The site on this DNA-binding protein posed a mixed chemical problem: a binder had to cover aliphatic and aromatic side chains, spread over helices and a loop, while accommodating the acids and lysines among them.

Target sequence: MEIPEFSEIKQELSELKTMIAADKSSKDFDDLFPSLWYNDEECWKKKGGMAFSTYRSNRYYQCKGGIPDAKVGGRKVWSRDSVMEWVKLSDSELPEYHKKYKTGAKQR

Starting minibinder, 92 residues: SSKKAKEIRKDLFEIAKSAPKESPDEIIKSVKRNIKRIKNLPDKEEKEELVHLLMAIGKALIKLYKKRYSGKEYKKIKRKIKKLRMELFRLL

Predicted structure:
Amino acid sequence: MEIPEFSEIKQELSELKTMIAADKSSKDFDDLFPSLWYNDEECWKKKGGMAFSTYRSNRYYQCKGGIPDAKVGGRKVWSRDSVMEWVKLSDSELPEYHKKYKTGAKQR
Amino acid sequence: SSKKAKEIRKDLFEIAKSAPKESPDEIIKSVKRNIKRIKNLPDKEEKEELVHLLMAIGKALIKLYKKRYSGKEYKKIKRKIKKLRMELFRLL
């Protein structure tokens, strides 16, 4: 790694401030959610925090309780909006979420 | 207003200020520490503001490091920071 010159450091700090302000206000998440549709494994990766085998066996922790937004080639898929809403949910928010979408999923 | 949230906000700006002079590994360690501090905040509004701030800092770090690193090294750094930005998104 090369040590930057003092003037280069000042410019980089100015550019960082500008980028931070612009990105904070835009709230653009396309880099995190580039696809329109997500399968069950992709949903699991976005959610994090459990093994895939645990995720697959427990509808309660799955996006929309395992009820897909669509099927593509017979495979269940969920929309970007559904995944974005769902990944942000804490465990305490899951009961109301499952009620909202009438999933019937229960915590075991 | 929360004293803890103000301390975290100050520390987040220090990450941005330090980034040109510190190694990516040290900056990533600092980001990880602050994700935990933000997660533990009780106030939702303060938490969301700090999440958005740190997500923005993370994106700026990717642009900074793109100028300084290439090939596999940049890809490794970018992947680590994107993973942390996803952790932050989950807190919203």

All structures and outcomes described here were computed, and none was confirmed by experiment.

In the starting design, which served as the first reference, binder helices 1 and 3 lay along the target helix spanning E12 to K24. Helix 4 met target F29, L32, F33 and their neighbors. Below, residues belong to the binder unless marked as the target's.

Step 1, A60S+R90E, was strongly disfavored by the calculation and gave no reliable pose. A60 in helix 3 had rested on target M19, while R90 in helix 4 had hydrogen-bonded to the backbone of target K45, K46 and K47. Serine added polarity at a nonpolar contact, and glutamate cannot donate hydrogen bonds to carbonyls, so either could have been responsible.

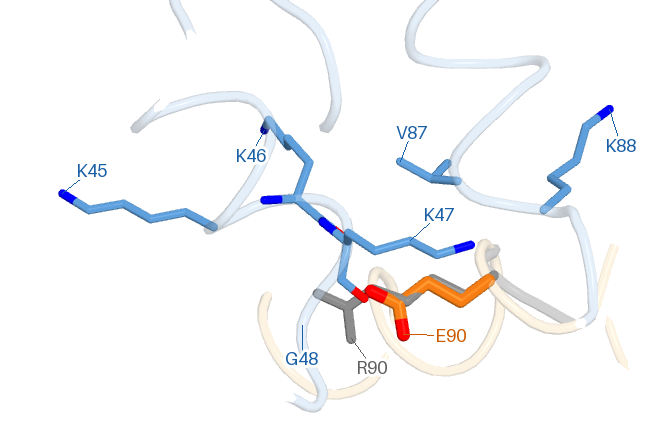
R90E is overlaid on the reference pose near target K45, K46 and K47, with the old side chain gray, the new one orange and target residues blue. Only one of the repeated predictions is pictured each time, with dashes for its possible hydrogen bonds; only those that persist from model to model count as bonds in the text.

In step 2, P20I+L53D+R90K was predicted to bind far more weakly, with no dependable placement. P20 in helix 1 had lain against target L13 and L16, and L53 in helix 3 had grazed target I20 and K24. Because the backbone-binding arginine changed too, the cause could not be assigned.

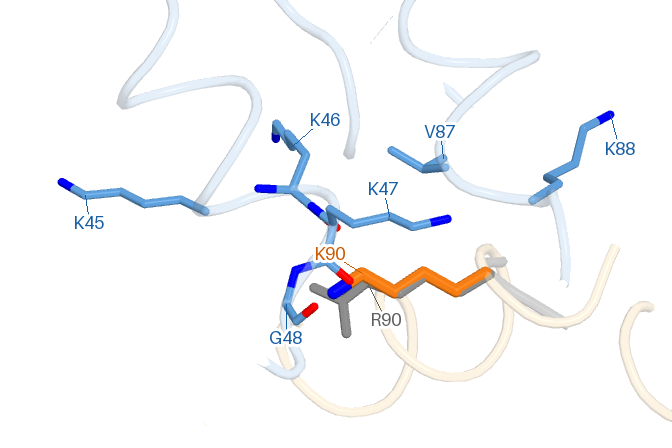
R90K is overlaid on the reference pose beside target K46, K47 and V87.

Step 3 introduced L64F+R68L, which the calculation strongly disfavored. Both helix 3 residues had engaged target E12, L64 through packing and R68 through a salt bridge. Removing the positive charge while adding bulk nearby may explain why no convincing complex formed.

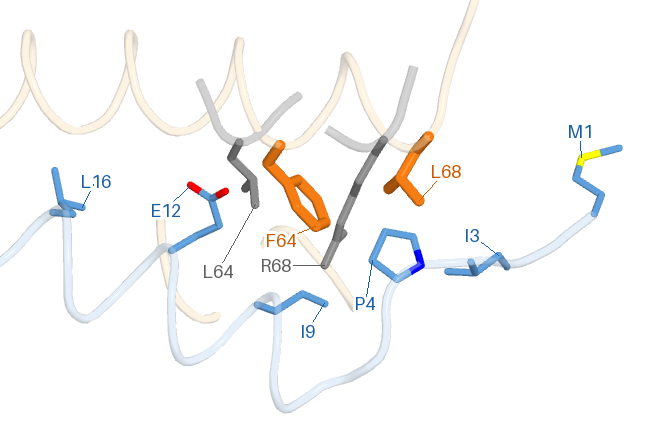
L64F and R68L are shown with target I9, E12 and L16.

For step 4, M55D+Y69P+L92F, much weaker binding was predicted and the pose was uncertain. M55 and the terminal L92 had both leaned on target F29, whereas loop residue Y69 had no consistent partner. A carboxylate probably suited that aromatic ring poorly, although the proline or the larger terminus could also have interfered.

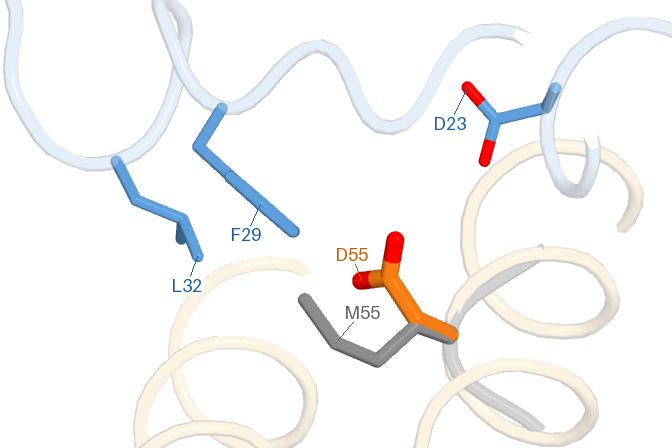
M55D is superimposed on the reference pose near target D23, F29 and L32.

E49L+F89W, step 5, was heavily disfavored and could not be placed reliably. E49 had only brushed target K24, but F89 in helix 4 had nestled among target F29, L32, F33, M84, V87 and K88. Tryptophan may have been too large for this pocket, though an acid near a lysine was also lost.

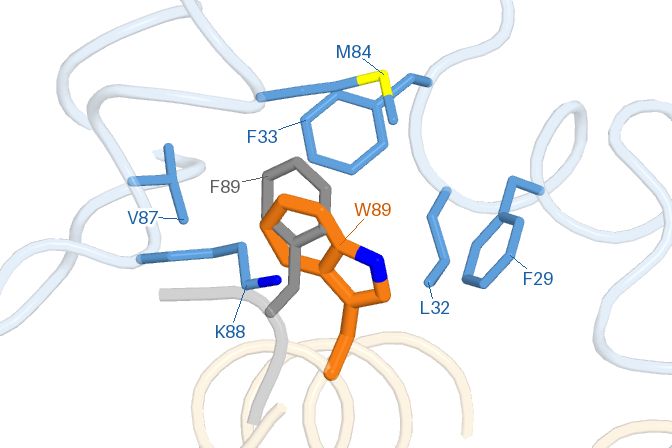
F89W is shown among target F29, L32, F33, M84, V87 and K88.

Step 6, K17E+R90K, was predicted to bind more tightly and became the reference. Binder K17 had scarcely reached target L13, whereas the new E17 formed a salt bridge with target K17. K90 kept backbone hydrogen bonds to target K46 and K47 but lost the one to target K45. The new charge pair was a plausible source of the gain, although neither replacement was tested alone.

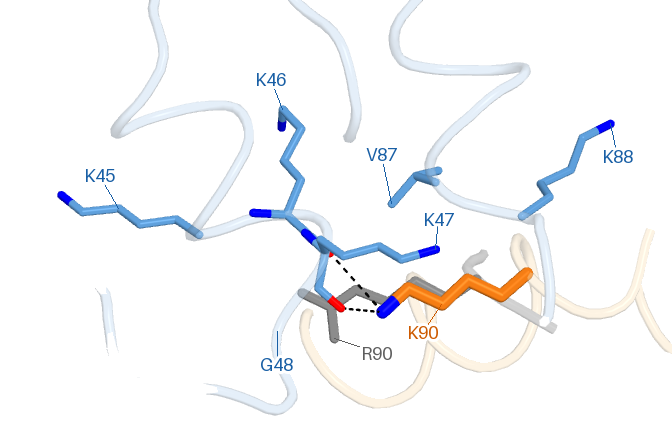
R90K is shown beside target K45, K46, K47 and V87.

The calculation strongly disfavored step 7, E17F+F89M, finding no trustworthy pose. The variant gave up the acid that paired with target K17 and put a flexible chain where a flat ring had filled the pocket. Both losses could have mattered.

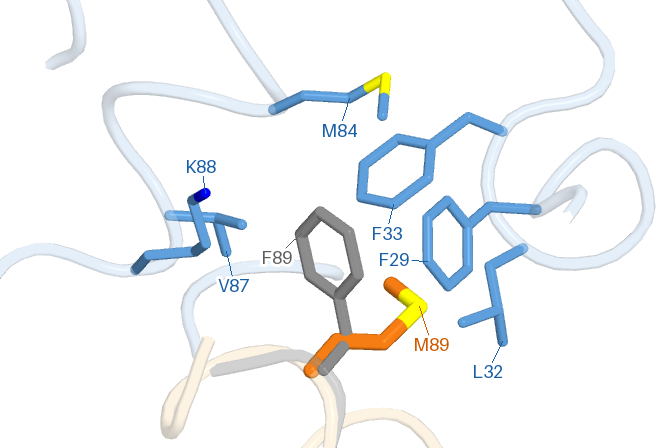
F89M is overlaid on the reference pose among target F29, L32, F33 and V87.

Step 8, L53G+L61M, was predicted to bind more weakly. L53 had rested against target K24, while glycine only skimmed target I20, and position 61 stayed at the fringe of target L16. Nearby packing shifted, with A56 moving from target I20 to M19. Glycine may have both removed a contact and loosened helix 3.

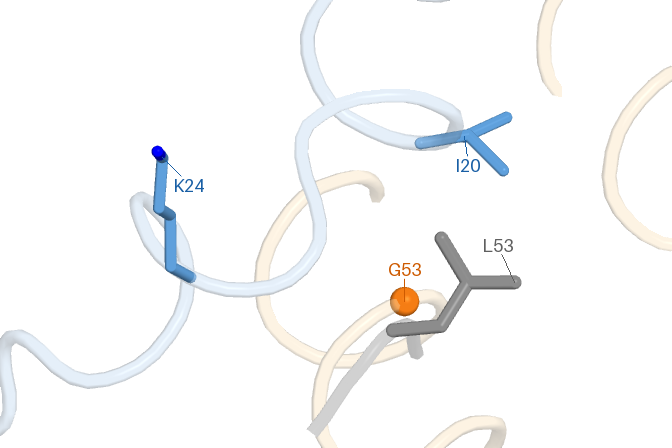
L53G is shown with target I20 and K24.

In step 9, F89L+K90M was strongly disfavored, leaving the binding mode unresolved. Leucine offered the pocket less surface than phenylalanine, and methionine lacked the amine that had bonded to the backbone of target K46 and K47. Hydrophobicity alone apparently did not suffice at this pair of positions.

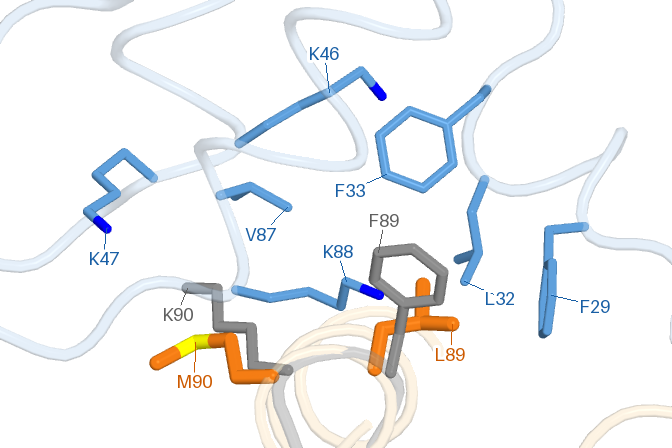
F89L and K90M are overlaid on the reference pose near target F29, F33, K46 and K47.

Step 10, H52R+K90R, left predicted binding essentially unchanged, and the reference was kept. H52 had sat against target K27, while R52 made only glancing contacts. R90 regained the backbone bond to target K45, and M86 lost contact with target K46. Either basic residue seemed acceptable at position 90, unless opposing effects had canceled.

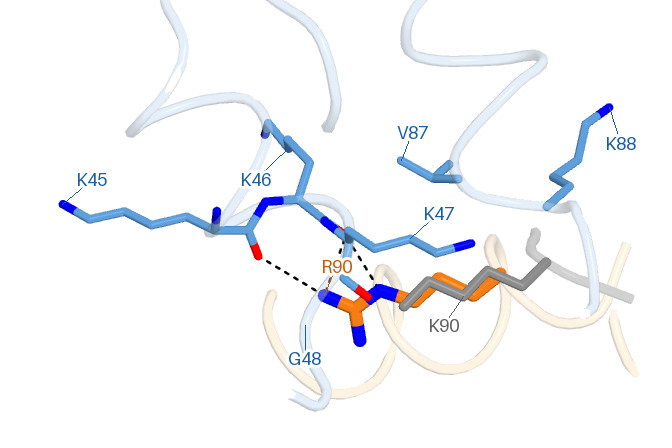
K90R is shown beside target K45, K46 and K47.

P20I+E26K+D-for-L at position 53, written P20I+E26K+L53D, was favored in step 11 and carried forward. D53 kept the packing against target K24 and added a salt bridge to it. Binder I20 met target E12 and L13, while K26 in helix 2 had no lasting target contact. F13 gained target I20, and L64 lost target E12 and L16. P20I and L53D had also appeared in step 2, whose variant lacked only K17E and E26K, so their effect appeared to depend on the surrounding charges.

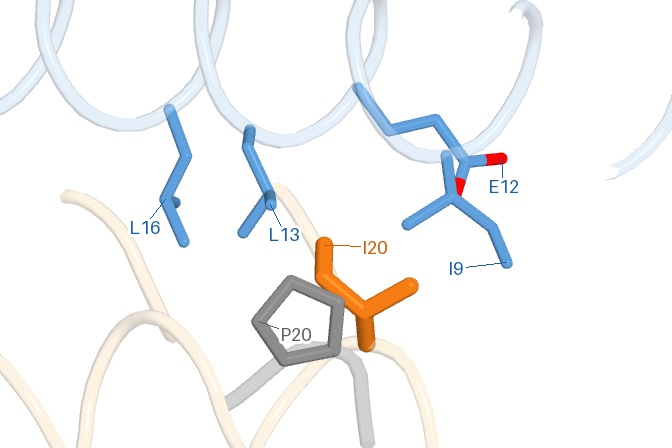
P20I is shown with target I9, E12, L13 and L16.

Step 12, A16V+K63F, gave tighter predicted binding and became the reference. A16 had hardly reached target L16 and I20, and valine settled against both. F63 retained the contact with target M19 and extended to target E15. Fuller nonpolar coverage of this helix probably helped. K59 also gained a backbone hydrogen bond to target D28, and in this model binder E17 and I20 lay against target L13 and I9, respectively.

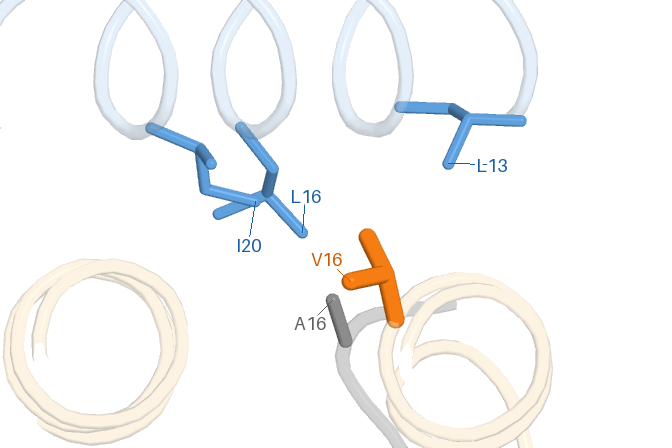
A16V is shown with target L13, L16 and I20.

Step 13 combined A60I+F89G and was strongly disfavored, with no credible pose. Glycine removed the entire ring from the pocket, while isoleucine may have crowded target I20, against which the small A60 had fitted.

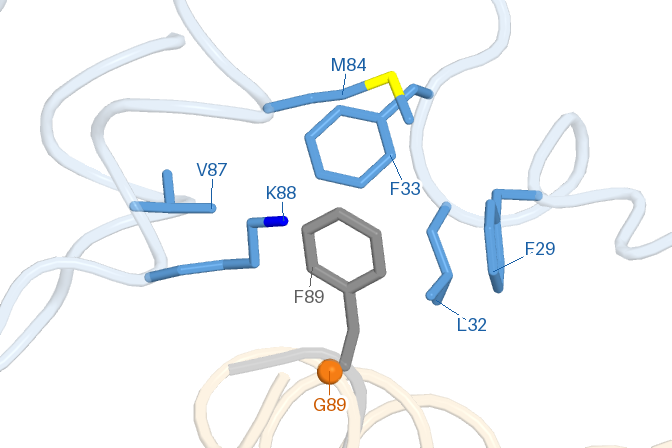
F89G is superimposed on the reference pose among target F29, L32, F33 and V87.

Far weaker binding was predicted for step 14, L64H+F89I+K90E, whose placement was again uncertain. L64 had covered target E12 and L16, and histidine was more polar. The pocket also lost its aromatic occupant and the target backbone its hydrogen-bond donor, so no single cause stood out.

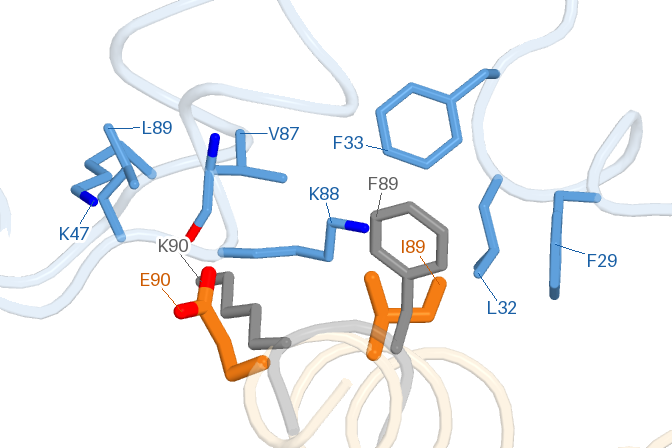
F89I and K90E are overlaid on the reference pose near target F29, F33, K47 and V87.

In step 15, I20Y+K82N was disfavored. Tyrosine still met target I9, but N82 touched target L32 in place of the packing and backbone bond that lysine had made with target D31. V16 lost target L16 and K59 lost target D28. These losses apparently outweighed the gains, which included a restored salt bridge from E17 to target K17.

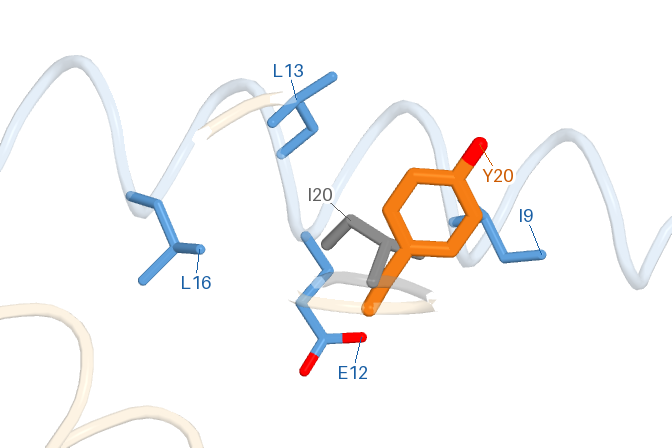
I20Y is shown with target I9, E12, L13 and L16.

Step 16, E17D+I20S+K59R, was predicted to bind much more weakly. D17 paired with target K17, but serine only grazed target I9 and L13. R59 kept the salt bridge to target D23 while losing both the salt bridge and the backbone bond to target D28. Thinner packing and a looser hold on the loop may both have contributed.

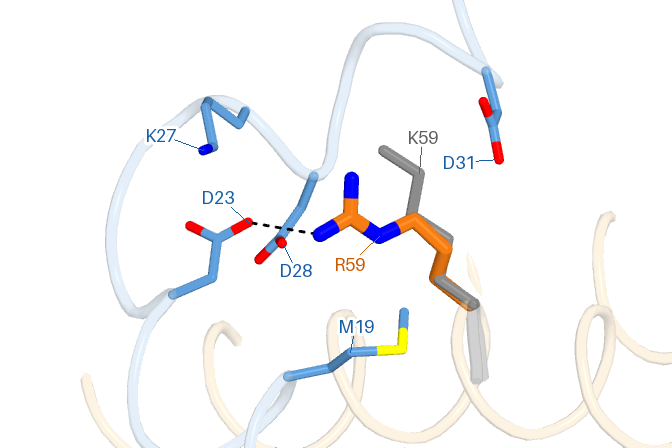
K59R is shown with target D23, K27, D28 and D31.

The calculation heavily disfavored step 17, E17I+L92I. The contacts of position 17 with target L13 and position 92 with target F29 both became marginal. F89 also lost target L32, and K59 its backbone bond to target D28. Isoleucine branches close to the backbone and may have lacked the reach or shape these sites needed.

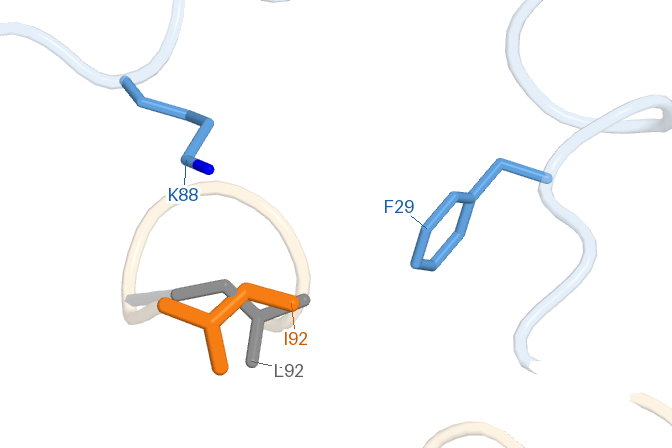
L92I is shown beside target F29 and K88.

Step 18, E17K+D53L+F63K, restored three starting residues and was strongly disfavored. Binder K17 still met target L13, but L53 lost the salt bridge and packing with target K24, and K63 touched target M19 without E15. This was consistent with the earlier gains, though it did not separate their contributions.

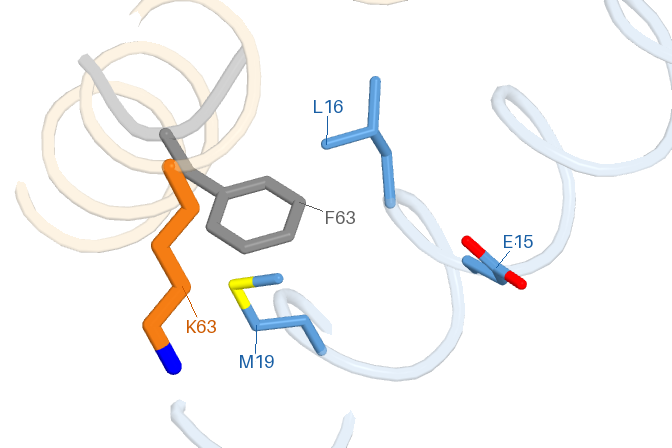
F63K is shown with target E15, L16 and M19.

The best design was therefore that of step 12, carrying A16V+K17E+P20I+E26K+L53D+K63F+R90K. It was predicted to bind far more tightly than the start, with a confidently modelled interface.

Final sequence: SSKKAKEIRKDLFEIVESAIKESPDKIIKSVKRNIKRIKNLPDKEEKEELVHDLMAIGKALIFLYKKRYSGKEYKKIKRKIKKLRMELFKLL

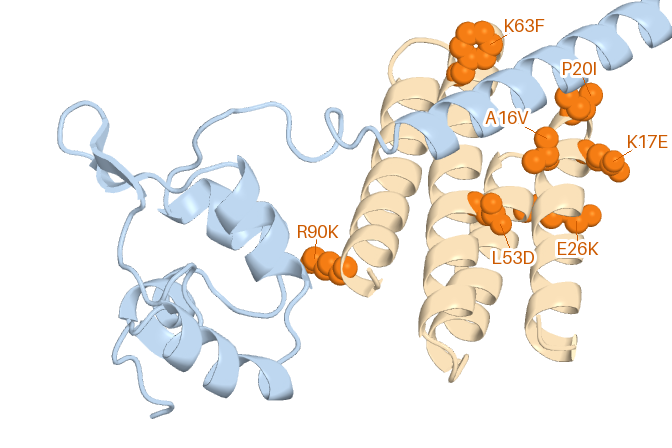
The final complex is shown with the target pale blue, the binder pale orange and side chains that differ from the start as orange spheres.

Overall, the predictions favored phenylalanine at binder position 89, in the pocket around target F29, L32, F33 and V87, with M55 and L92 also covering target F29. Every variant that replaced F89 was strongly disfavored, although each carried other replacements. Along the target helix, the preferred design placed nonpolar V16, I20, I57, F63 and L64 around small alanines at 56 and 60.

At the edges, the predictions favored acids at 17 and 53 near target K17 and K24, lysine at 59 for target D23 and D28, and lysine or arginine at 90 for the backbone of target K46 and K47. Basic residues were retained at 67 and 68 opposite target E15 and E12, and at 82 and 85 opposite target D31. With the caution that replacements were always judged in combination, the calculations argued against acids at 55 or 90, glycine at 53, isoleucine at 92, and serine at the nonpolar contacts made by 20 and 60.